A protein surface made largely of loops, with aliphatic side chains scattered among charged and polar ones, poses a chemical problem: a binder must cover the nonpolar groups while compensating any polar groups it takes out of water. The site considered here belongs to an Hfq-related domain-containing protein from Synechococcus, and the binder is a nanobody (VHH). All structures and binding effects described here are computed, not measured.

Target sequence: MASASQPELDTNLPGVRLLQEWIRVGLVLQLEMANGSLHEGILQWQDPEFLALQSVGSEWPKLIKRSQVSQISSLSLAKEPTQVTIPSSRPCLPPT

Starting nanobody: EVQLVESGGGLVQAGGSLRLSCVASGITVGSSAMAWYRQPPGNERDWVATIFGTYISYADSVKGRFTVSRDNAKNTLYLQMNSLEPEDTATYYCWDQRRDIWGQGTLVTVSS

A model of the two together, with the target as the first chain:
């Protein structure tokens, strides 16, 4: 008998909402796995068990188990910007 | 010094087309994720499209009408905008994620 043990993704959680915003805008992320390995790419979608990570040059996204991820961060080479005059322009964070 | 300069904005009738350019200096277009954002008058900035290597993604509101492309020889990112609607009226910006650098913007006005 097929298991119905997959939980529904809780969209009220701030982490889920932040990841959803990052998916929406295509932000490049770095995922650190529980074993210390690093993966870089854009999240295409998420569900309760998986994150779909699209890397440069790959034809297909990699399905990464949520339970095996220890840290997710935005990929950046430098600290906050040098004095550039621009409108407020960071991708929106999800509301809490 | 890293700099992004947008151009190609202007006044266009609804249903028309425009191509925006973002010329980069100090970085190579395509070496990092880049994006187009827009800020309609009196509203917050809004994501339009992202390009990362060969991966391209669009906001639902522009999918099928806007196309991002890149010319490595000119170090330029393009936004081709077709079937323009008055709701597309905004200042359009390009953004480099790795260095968190924005251009100064180019105004697009779509008249009905």
């Amino acid at each position: 008998m097929a298991s119905a043990s997959q939980p529904e993704l809780d969209t009220n959680l701030p982490g889920v909402r932040l990841l959803q915003e990052w998916i929406r805008v295509g932000l490049v992320l770095q995922l650190e796995m529980a074993n210390g390995s690093l993966h870089e790419g854009i999240l295409q979608w998420q569900d309760p068990e998986f994150l779909a990570l699209q890397s440069v040059g790959s034809e297909w996204p990699k399905l990464i188990k949520r339970s095996q991820v220890s840290q997710i961060s935005s990929l950046s080479l430098a600290k906050e910007p040098t004095q550039v005059t621009i409108p407020s322009s960071r991708p929106c964070l999800p509301p809490t | 010094e890293v700099q992004l300069v947008e151009s190609g904005g202007g006044l266009v009738q609804a249903g028309g087309s425009l191509r925006l350019s973002c010329v980069a200096s100090g970085i190579t277009v395509g070496s990092s994720a880049m994006a187009w954002y827009r800020q309609p008058p009196g509203n917050e900035r809004d994501w339009v499209a992202t390009i990362f290597g060969t991966y391209i993604s669009y906001a639902d509101s522009v999918k099928g009408r806007f196309t991002v492309s890149r010319d490595n020889a000119k170090n330029t990112l393009y936004l081709q905008m077709n079937s323009l609607e008055p709701e597309d009226t905004a200042t359009y910006y390009c953004w480099d994620q790795r260095r968190d650098i924005w251009g100064q913007g180019t105004l697009v006005t779509v008249s009905s």

Numbering runs sequentially along each chain, not by an antibody scheme. Residues belong to the nanobody unless marked as the target's, and CDR1, CDR2 and CDR3 are its variable loops. Each candidate is made from, and compared with, the best design so far, called the reference. The first reference is the starting nanobody, which has no reliably modelled position on the target.

## Candidate 1: T50W/G53Y

Two small CDR2 residues, neither with assignable contacts, become large aromatics. The candidate is predicted to bind more weakly. Its placement is also uncertain, so contacts cannot explain the result.

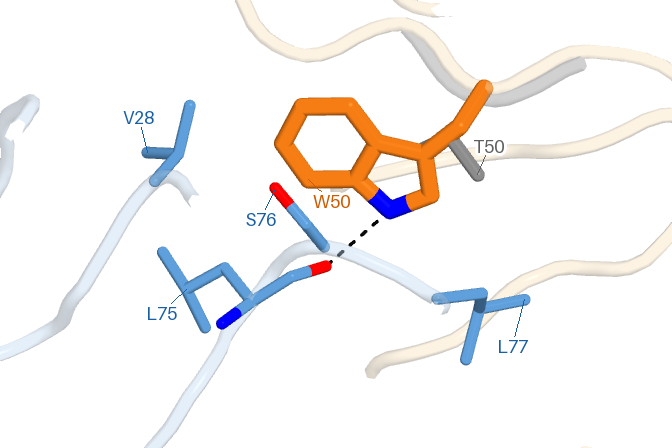
T50W near target V28, L75, S76 and L77, with the old binder laid onto the new pose, the old side chain gray, the new one orange and target residues blue. Here and below, any dashes link polar atoms that lie close in one sampled model; a bond that most other predictions lack is treated as absent in the text.

## Candidate 2: R98G/D100E

In CDR3, one substitution removes a positive charge and the other lengthens an acidic side chain. The partners of the old residues are unknown. A predicted loss follows, again without a dependable structure to interpret.

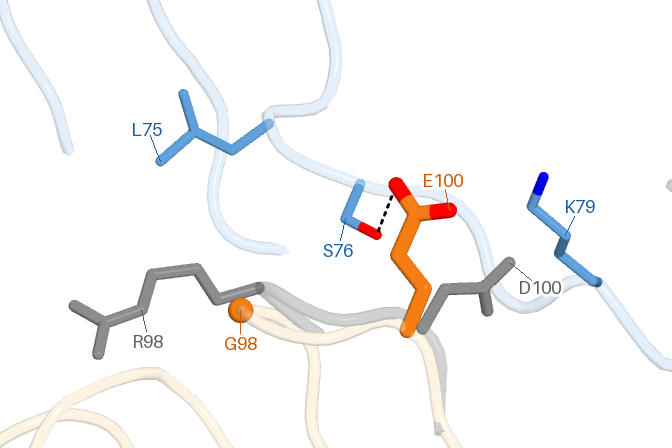
R98G/D100E near target L75, S76 and K79, with the old binder laid onto the new pose.

## Candidate 3: T28S/Q97L

T28 in CDR1 loses a methyl group, and Q97 in CDR3 trades its amide for a hydrocarbon; neither has established contacts. Binding is predicted to weaken. The complex remains poorly defined, leaving the cause open.

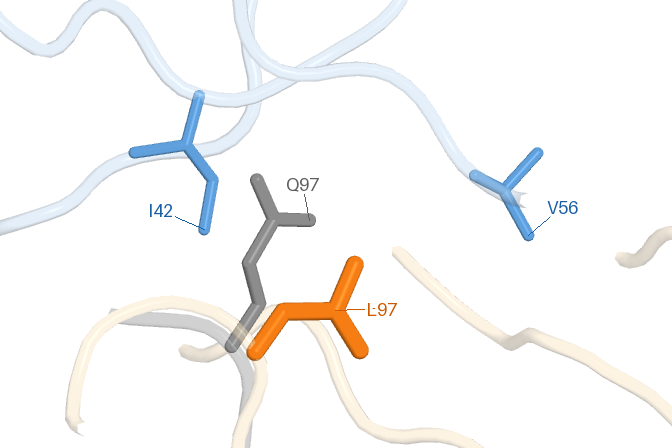
Q97L near target I42 and V56, with the old binder laid onto the new pose.

## Candidate 4: T50K/Y55K/W95Y

CDR2 receives two lysines and CDR3 a smaller aromatic, all at positions without known partners. This candidate, too, is predicted to bind more weakly. No trustworthy pose emerges to explain why, and the starting nanobody remains the reference.

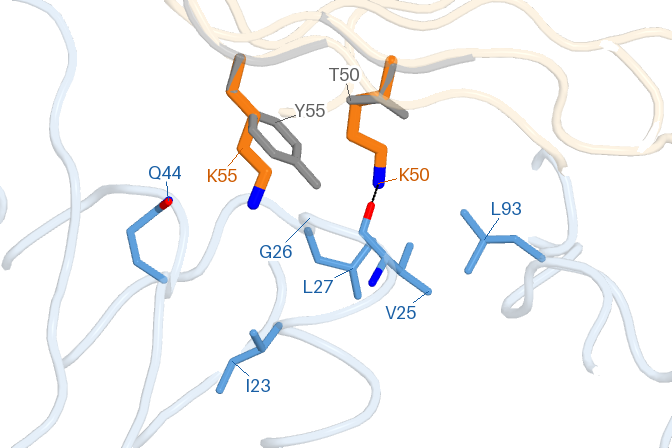
T50K/Y55K near target I23, V25, G26 and L27, with the old binder laid onto the new pose.

## Candidate 5: Y55W/S57K

These substitutions enlarge an aromatic ring and add a long, positive side chain in CDR2, where Y55 and S57 have no defined contacts. The result is a large predicted gain, and the candidate becomes the reference.

The nanobody now has a well-defined position. W55 rests against target G26 and I42, while K57 hydrogen-bonds to the backbone of target I23 and R24. A ring covering nonpolar surface and an amine reaching backbone carbonyls plausibly anchor CDR2, though their contributions cannot be separated.

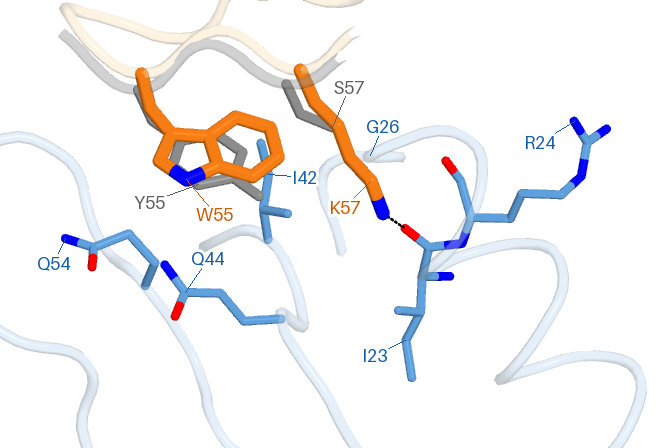
Y55W/S57K with target I23, R24, G26 and I42.

## Candidate 6: A33L/D100G

A33 in CDR1 lies against target V28, whereas D100 in CDR3 makes no consistent contact. Changing both brings a large predicted loss, and the pose becomes uncertain. Leucine may be too bulky beside target V28, or glycine may loosen CDR3.

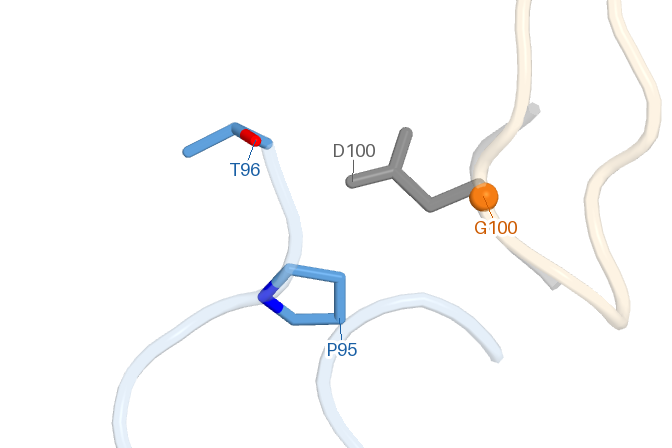
D100G near target P95 and T96, with the variant laid onto the earlier pose.

## Candidate 7: S31T/R98F/D100T

R98 in CDR3 forms a salt bridge with target E40 and leans on target L75. Neither S31 in CDR1 nor D100 has a steady partner. The candidate is predicted to bind more tightly, and all three substitutions are carried forward.

In a shifted pose, F98 lies among target V28, L75 and L77, and its backbone hydrogen-bonds to that of target L77. T100 grazes target S76, while T31 still has no steady partner. Elsewhere, framework D46 gains a salt bridge with target R24, and Q97 bonds to the backbone of target L75. Nonpolar burial and these new polar contacts probably outweigh the lost salt bridge, since exposed ion pairs must compete with water.

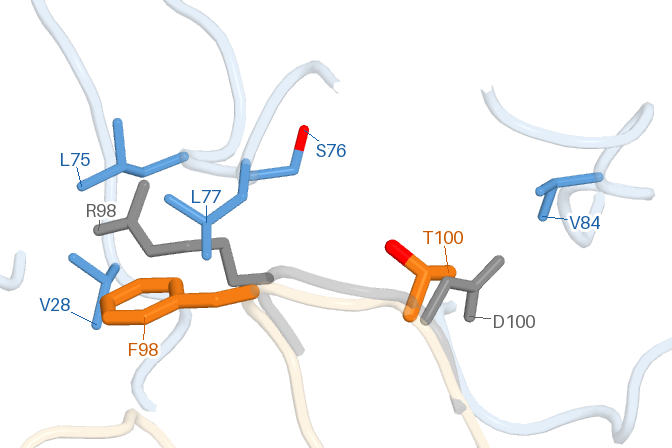
R98F/D100T near target V28, L75, S76 and L77, with the old binder laid onto the new pose.

## Candidate 8: K57R/W95N/F98S

K57 bonds to the backbone of target I23 and R24. In CDR3, W95 covers target L27 and P91, and F98 covers target V28, L75 and L77. With all three replaced, the nanobody is predicted to bind much more weakly and cannot be placed reliably. Exchanging two rings for small polar groups likely sacrifices hydrophobic packing; the effect of arginine is not isolated.

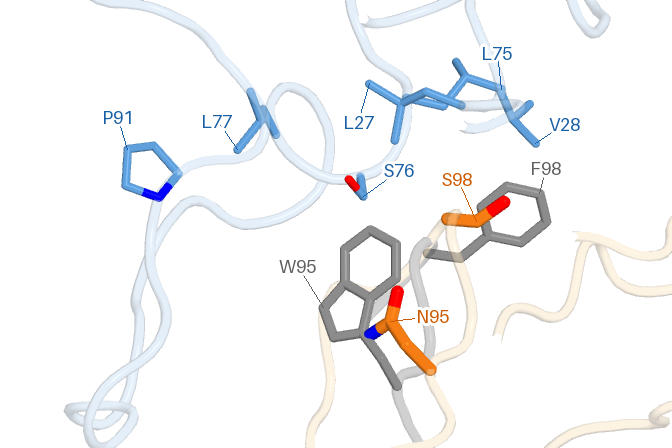
W95N/F98S with target L27, V28, L75, L77 and P91.

## Candidate 9: F52I/F98L

Two phenylalanines become aliphatic: F52 in CDR2, which contacts target V28, I42 and V56, and F98, beside target V28, L75 and L77. The predicted loss is large, with no settled pose. Both replacements are nonpolar, which suggests that size or flatness matters along with hydrophobicity at one or both positions.

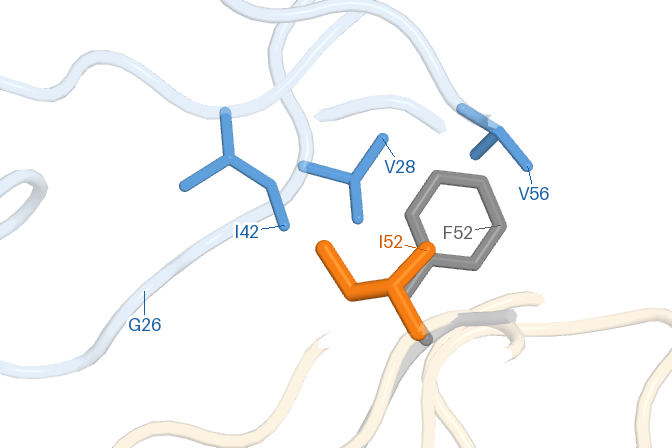
F52I near target V28, I42 and V56, with the variant laid onto the earlier pose.

## Candidate 10: F52W/Q97I

F52 sits against target V28, I42 and V56. Q97 touches target L27 and V28 and hydrogen-bonds to the backbone of target V28 and L75. Much weaker binding is predicted, and the new contacts cannot be assigned. Isoleucine has no side-chain group for hydrogen bonding, so losing the amide is a plausible cause, although the larger ring arrives at the same time.

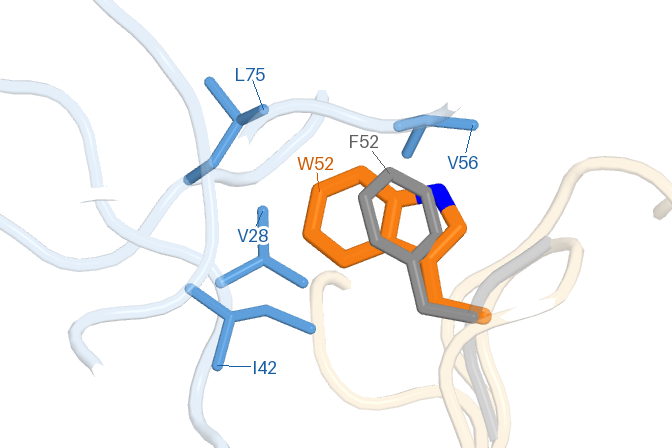
F52W near target V28, I42 and V56, with the variant laid onto the earlier pose.

## Candidate 11: G53F/F98V/R99V

G53 only brushes target V56, F98 spans target V28, L75 and L77, and R99 lies along target L77. This combination gives a large predicted loss and an unresolved pose. The short valines may fail to cover the target's leucines, and a ring in place of glycine could crowd or distort CDR2.

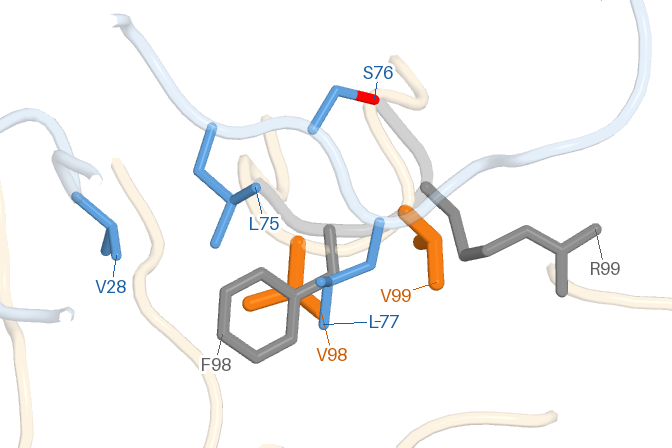
F98V/R99V with target V28, L75, S76 and L77.

## Candidate 12: F52N/T100I

A small amide replaces the ring that meets target V28, I42 and V56, and isoleucine replaces a threonine in marginal contact with target S76. The candidate is predicted to bind far more weakly.

N52 retains only target I42, while I100 settles against target S76. The nanobody shifts, and W55 exchanges target G26 for target Q54. The salt bridge from D46 to target R24 disappears, as does a hydrogen bond from framework W47 to the backbone of target V25. The ring at position 52 may therefore help hold an orientation on which distant contacts depend.

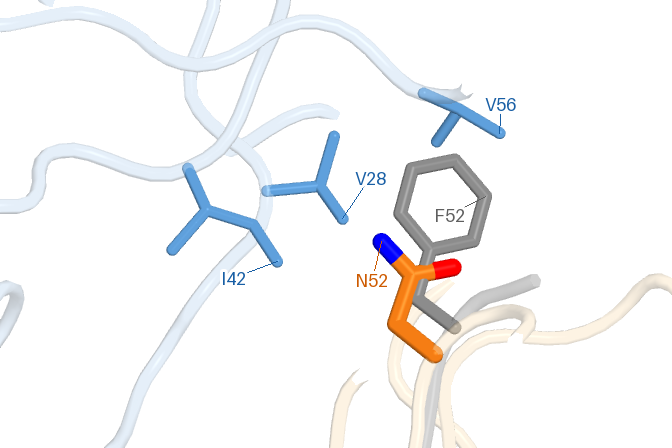
F52N with target V28, I42 and V56.

## Candidate 13: T50P/F98D/T100Y

T50 hydrogen-bonds to the backbone of target V25, F98 occupies the patch around target L75, and T100 skims target S76. A large loss is predicted, and no dependable pose remains. Proline cannot donate the hydrogen bond, and aspartate brings a charge to a nonpolar surface. Either could be responsible, as could the added bulk of tyrosine.

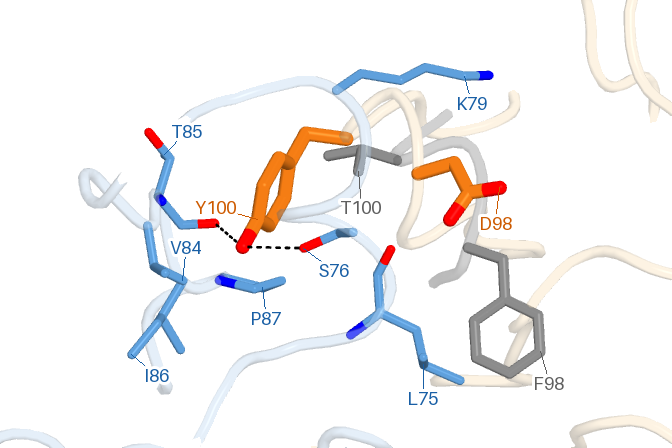
F98D/T100Y with target L75, S76, K79 and V84.

## Candidate 14: A33L/F52Y

A33, now in only light contact with target V28, grows to leucine. F52, against target V28, I42 and V56, acquires a hydroxyl. The nanobody is predicted to bind much more weakly, and its placement becomes uncertain. Candidate 6 shares both A33L and this result, which points to crowding at position 33, although neither tests that substitution alone.

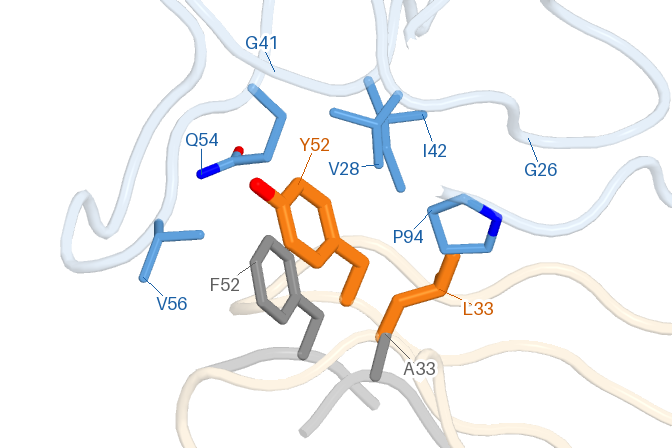
A33L/F52Y with target G26, V28, I42 and V56.

## Candidate 15: F52Y/W55L

Both substitutions fall in CDR2, where F52 contacts target V28, I42 and V56, and W55 contacts target G26 and I42. Together they yield a predicted gain, making this candidate the reference.

Y52 lies against target V28, E40 and V56 and hydrogen-bonds to that glutamate. L55 fits against target I42, Q54 and V56. Tyrosine seems suited to this boundary, keeping a ring on the valines while offering a hydroxyl to the carboxylate. Because F52Y also appears in candidate 14, any benefit may depend on keeping A33 small, on having leucine at position 55, or on both.

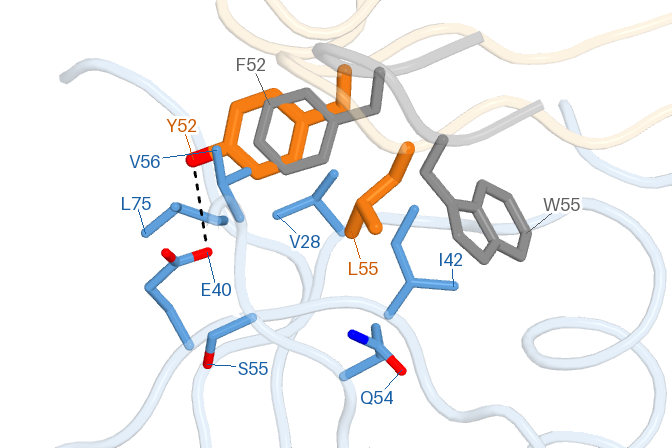
F52Y/W55L with target V28, E40, I42, Q54 and V56.

## Candidate 16: Y52W/L55M/T100I

In the new reference, Y52 bonds to target E40 beside target V28 and V56, L55 meets target I42, Q54 and V56, and T100 rests on target V84. Predicted binding is essentially unchanged by the substitutions, so the reference is kept.

W52 lacks the hydrogen bond but spreads over target V28, G41, I42, S55 and V56. M55 keeps the partners of leucine and adds target S55, while I100 contacts target S76 and A78. Broader packing may compensate for the missing polar interaction.

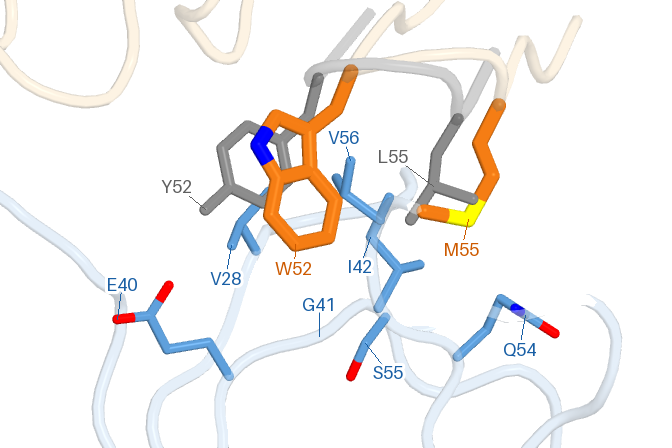
Y52W/L55M with target V28, E40, I42, Q54 and V56.

## Candidate 17: Y52K/L55V/R99S

Y52 engages target V28, E40 and V56, L55 touches target I42, Q54 and V56, and R99 flanks target L77. Replacing them produces a large predicted loss and leaves the pose undetermined. Lysine could in principle pair with target E40, but it probably cannot stand in for a ring against the valines. The shorter residues at 55 and 99 may also give up packing.

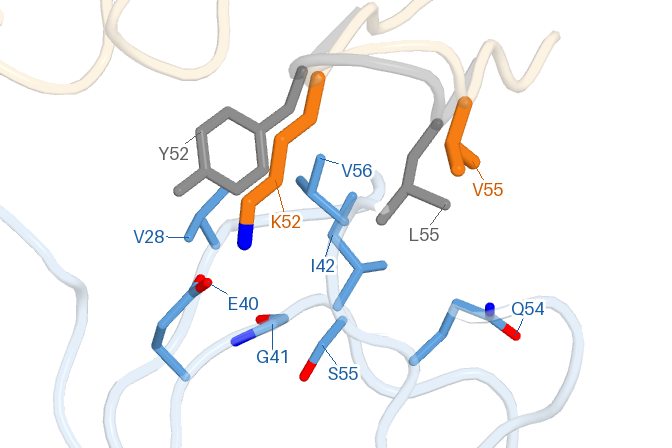
Y52K/L55V near target V28, E40, I42 and V56, with the variant laid onto the earlier pose.

## Candidate 18: T50Q/T100M

Longer side chains replace T50, which bonds to the backbone of target V25, and T100, which contacts target V84. The candidate is predicted to bind much more weakly.

Q50 now touches target G26 and bonds to its backbone, and M100 lies on target L77. The pose moves, and W47 loses its hydrogen bond to the backbone of target V25. Glutamine may be too long to preserve the original alignment even though it can still hydrogen-bond, but methionine could also drive the shift.

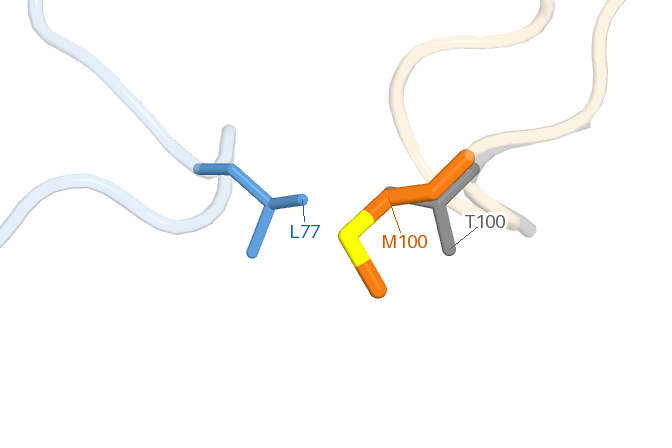
T100M near target L77, with the old binder laid onto the new pose.

## Candidate 19: L55I/W95G

L55, against target I42, Q54 and V56, becomes its beta-branched isomer, and W95 gives up the side chain that covers target L27. The outcome is a large predicted loss, with no reliable placement. Removing the indole is the more drastic change and the likelier cause, although altered branching at position 55 may contribute.

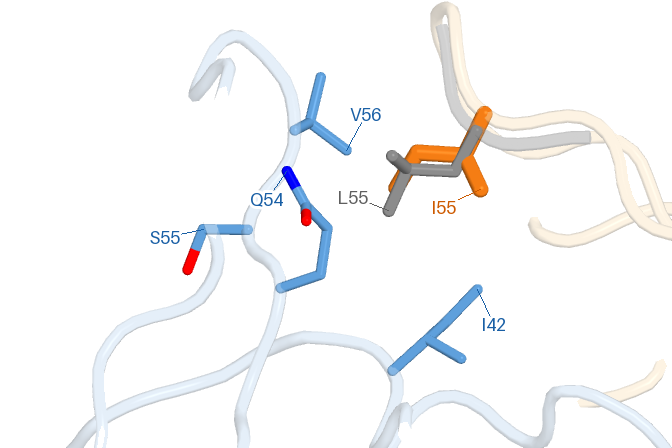
L55I near target I42, Q54, S55 and V56, with the variant laid onto the earlier pose.

## The resulting design

Candidate 15 is the best design overall. It differs from the start by S31T/F52Y/Y55L/S57K/R98F/D100T and is predicted to bind much more tightly, through a confidently modelled interface.

Final sequence: EVQLVESGGGLVQAGGSLRLSCVASGITVGTSAMAWYRQPPGNERDWVATIYGTLIKYADSVKGRFTVSRDNAKNTLYLQMNSLEPEDTATYYCWDQFRTIWGQGTLVTVSS

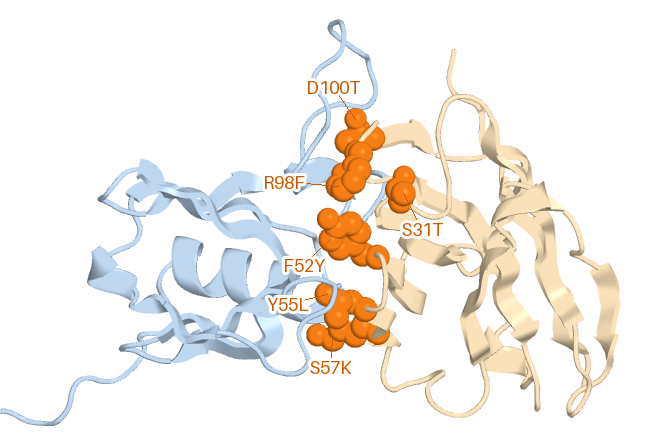
The whole final complex, with the target pale blue, the binder pale orange and side chains that differ from the start as orange spheres.

## What this target wants from a binder

The predictions favor aromatic rings on the target's aliphatic patches: F98 on target V28, L75 and L77, W95 on target L27, and Y52 on target V28 and V56, with a hydrogen bond to target E40. Position 55 suits a nonpolar residue against target I42. Leucine there with Y52 and methionine there with W52 fare about equally.

Around this packing, the models favor polar groups that reach the target's backbone: K57 to target I23, W47 and T50 to target V25, and Q97 to target V28 and L75. The framework adds a salt bridge from D46 to target R24, while R45 and W102 rest on target P94 and R90, respectively. Position 31 has no steady contact, and the partners of position 100 vary, so neither shows a clear preference.

The predictions argue against nonaromatic residues at 52, 95 or 98, leucine in place of the small A33, and replacement of T50 or Q97. Beta-branched residues at 55 also appear only in predicted losses. Because every candidate combines substitutions, these preferences are inferences, firmest where the same pattern recurs with different accompanying changes.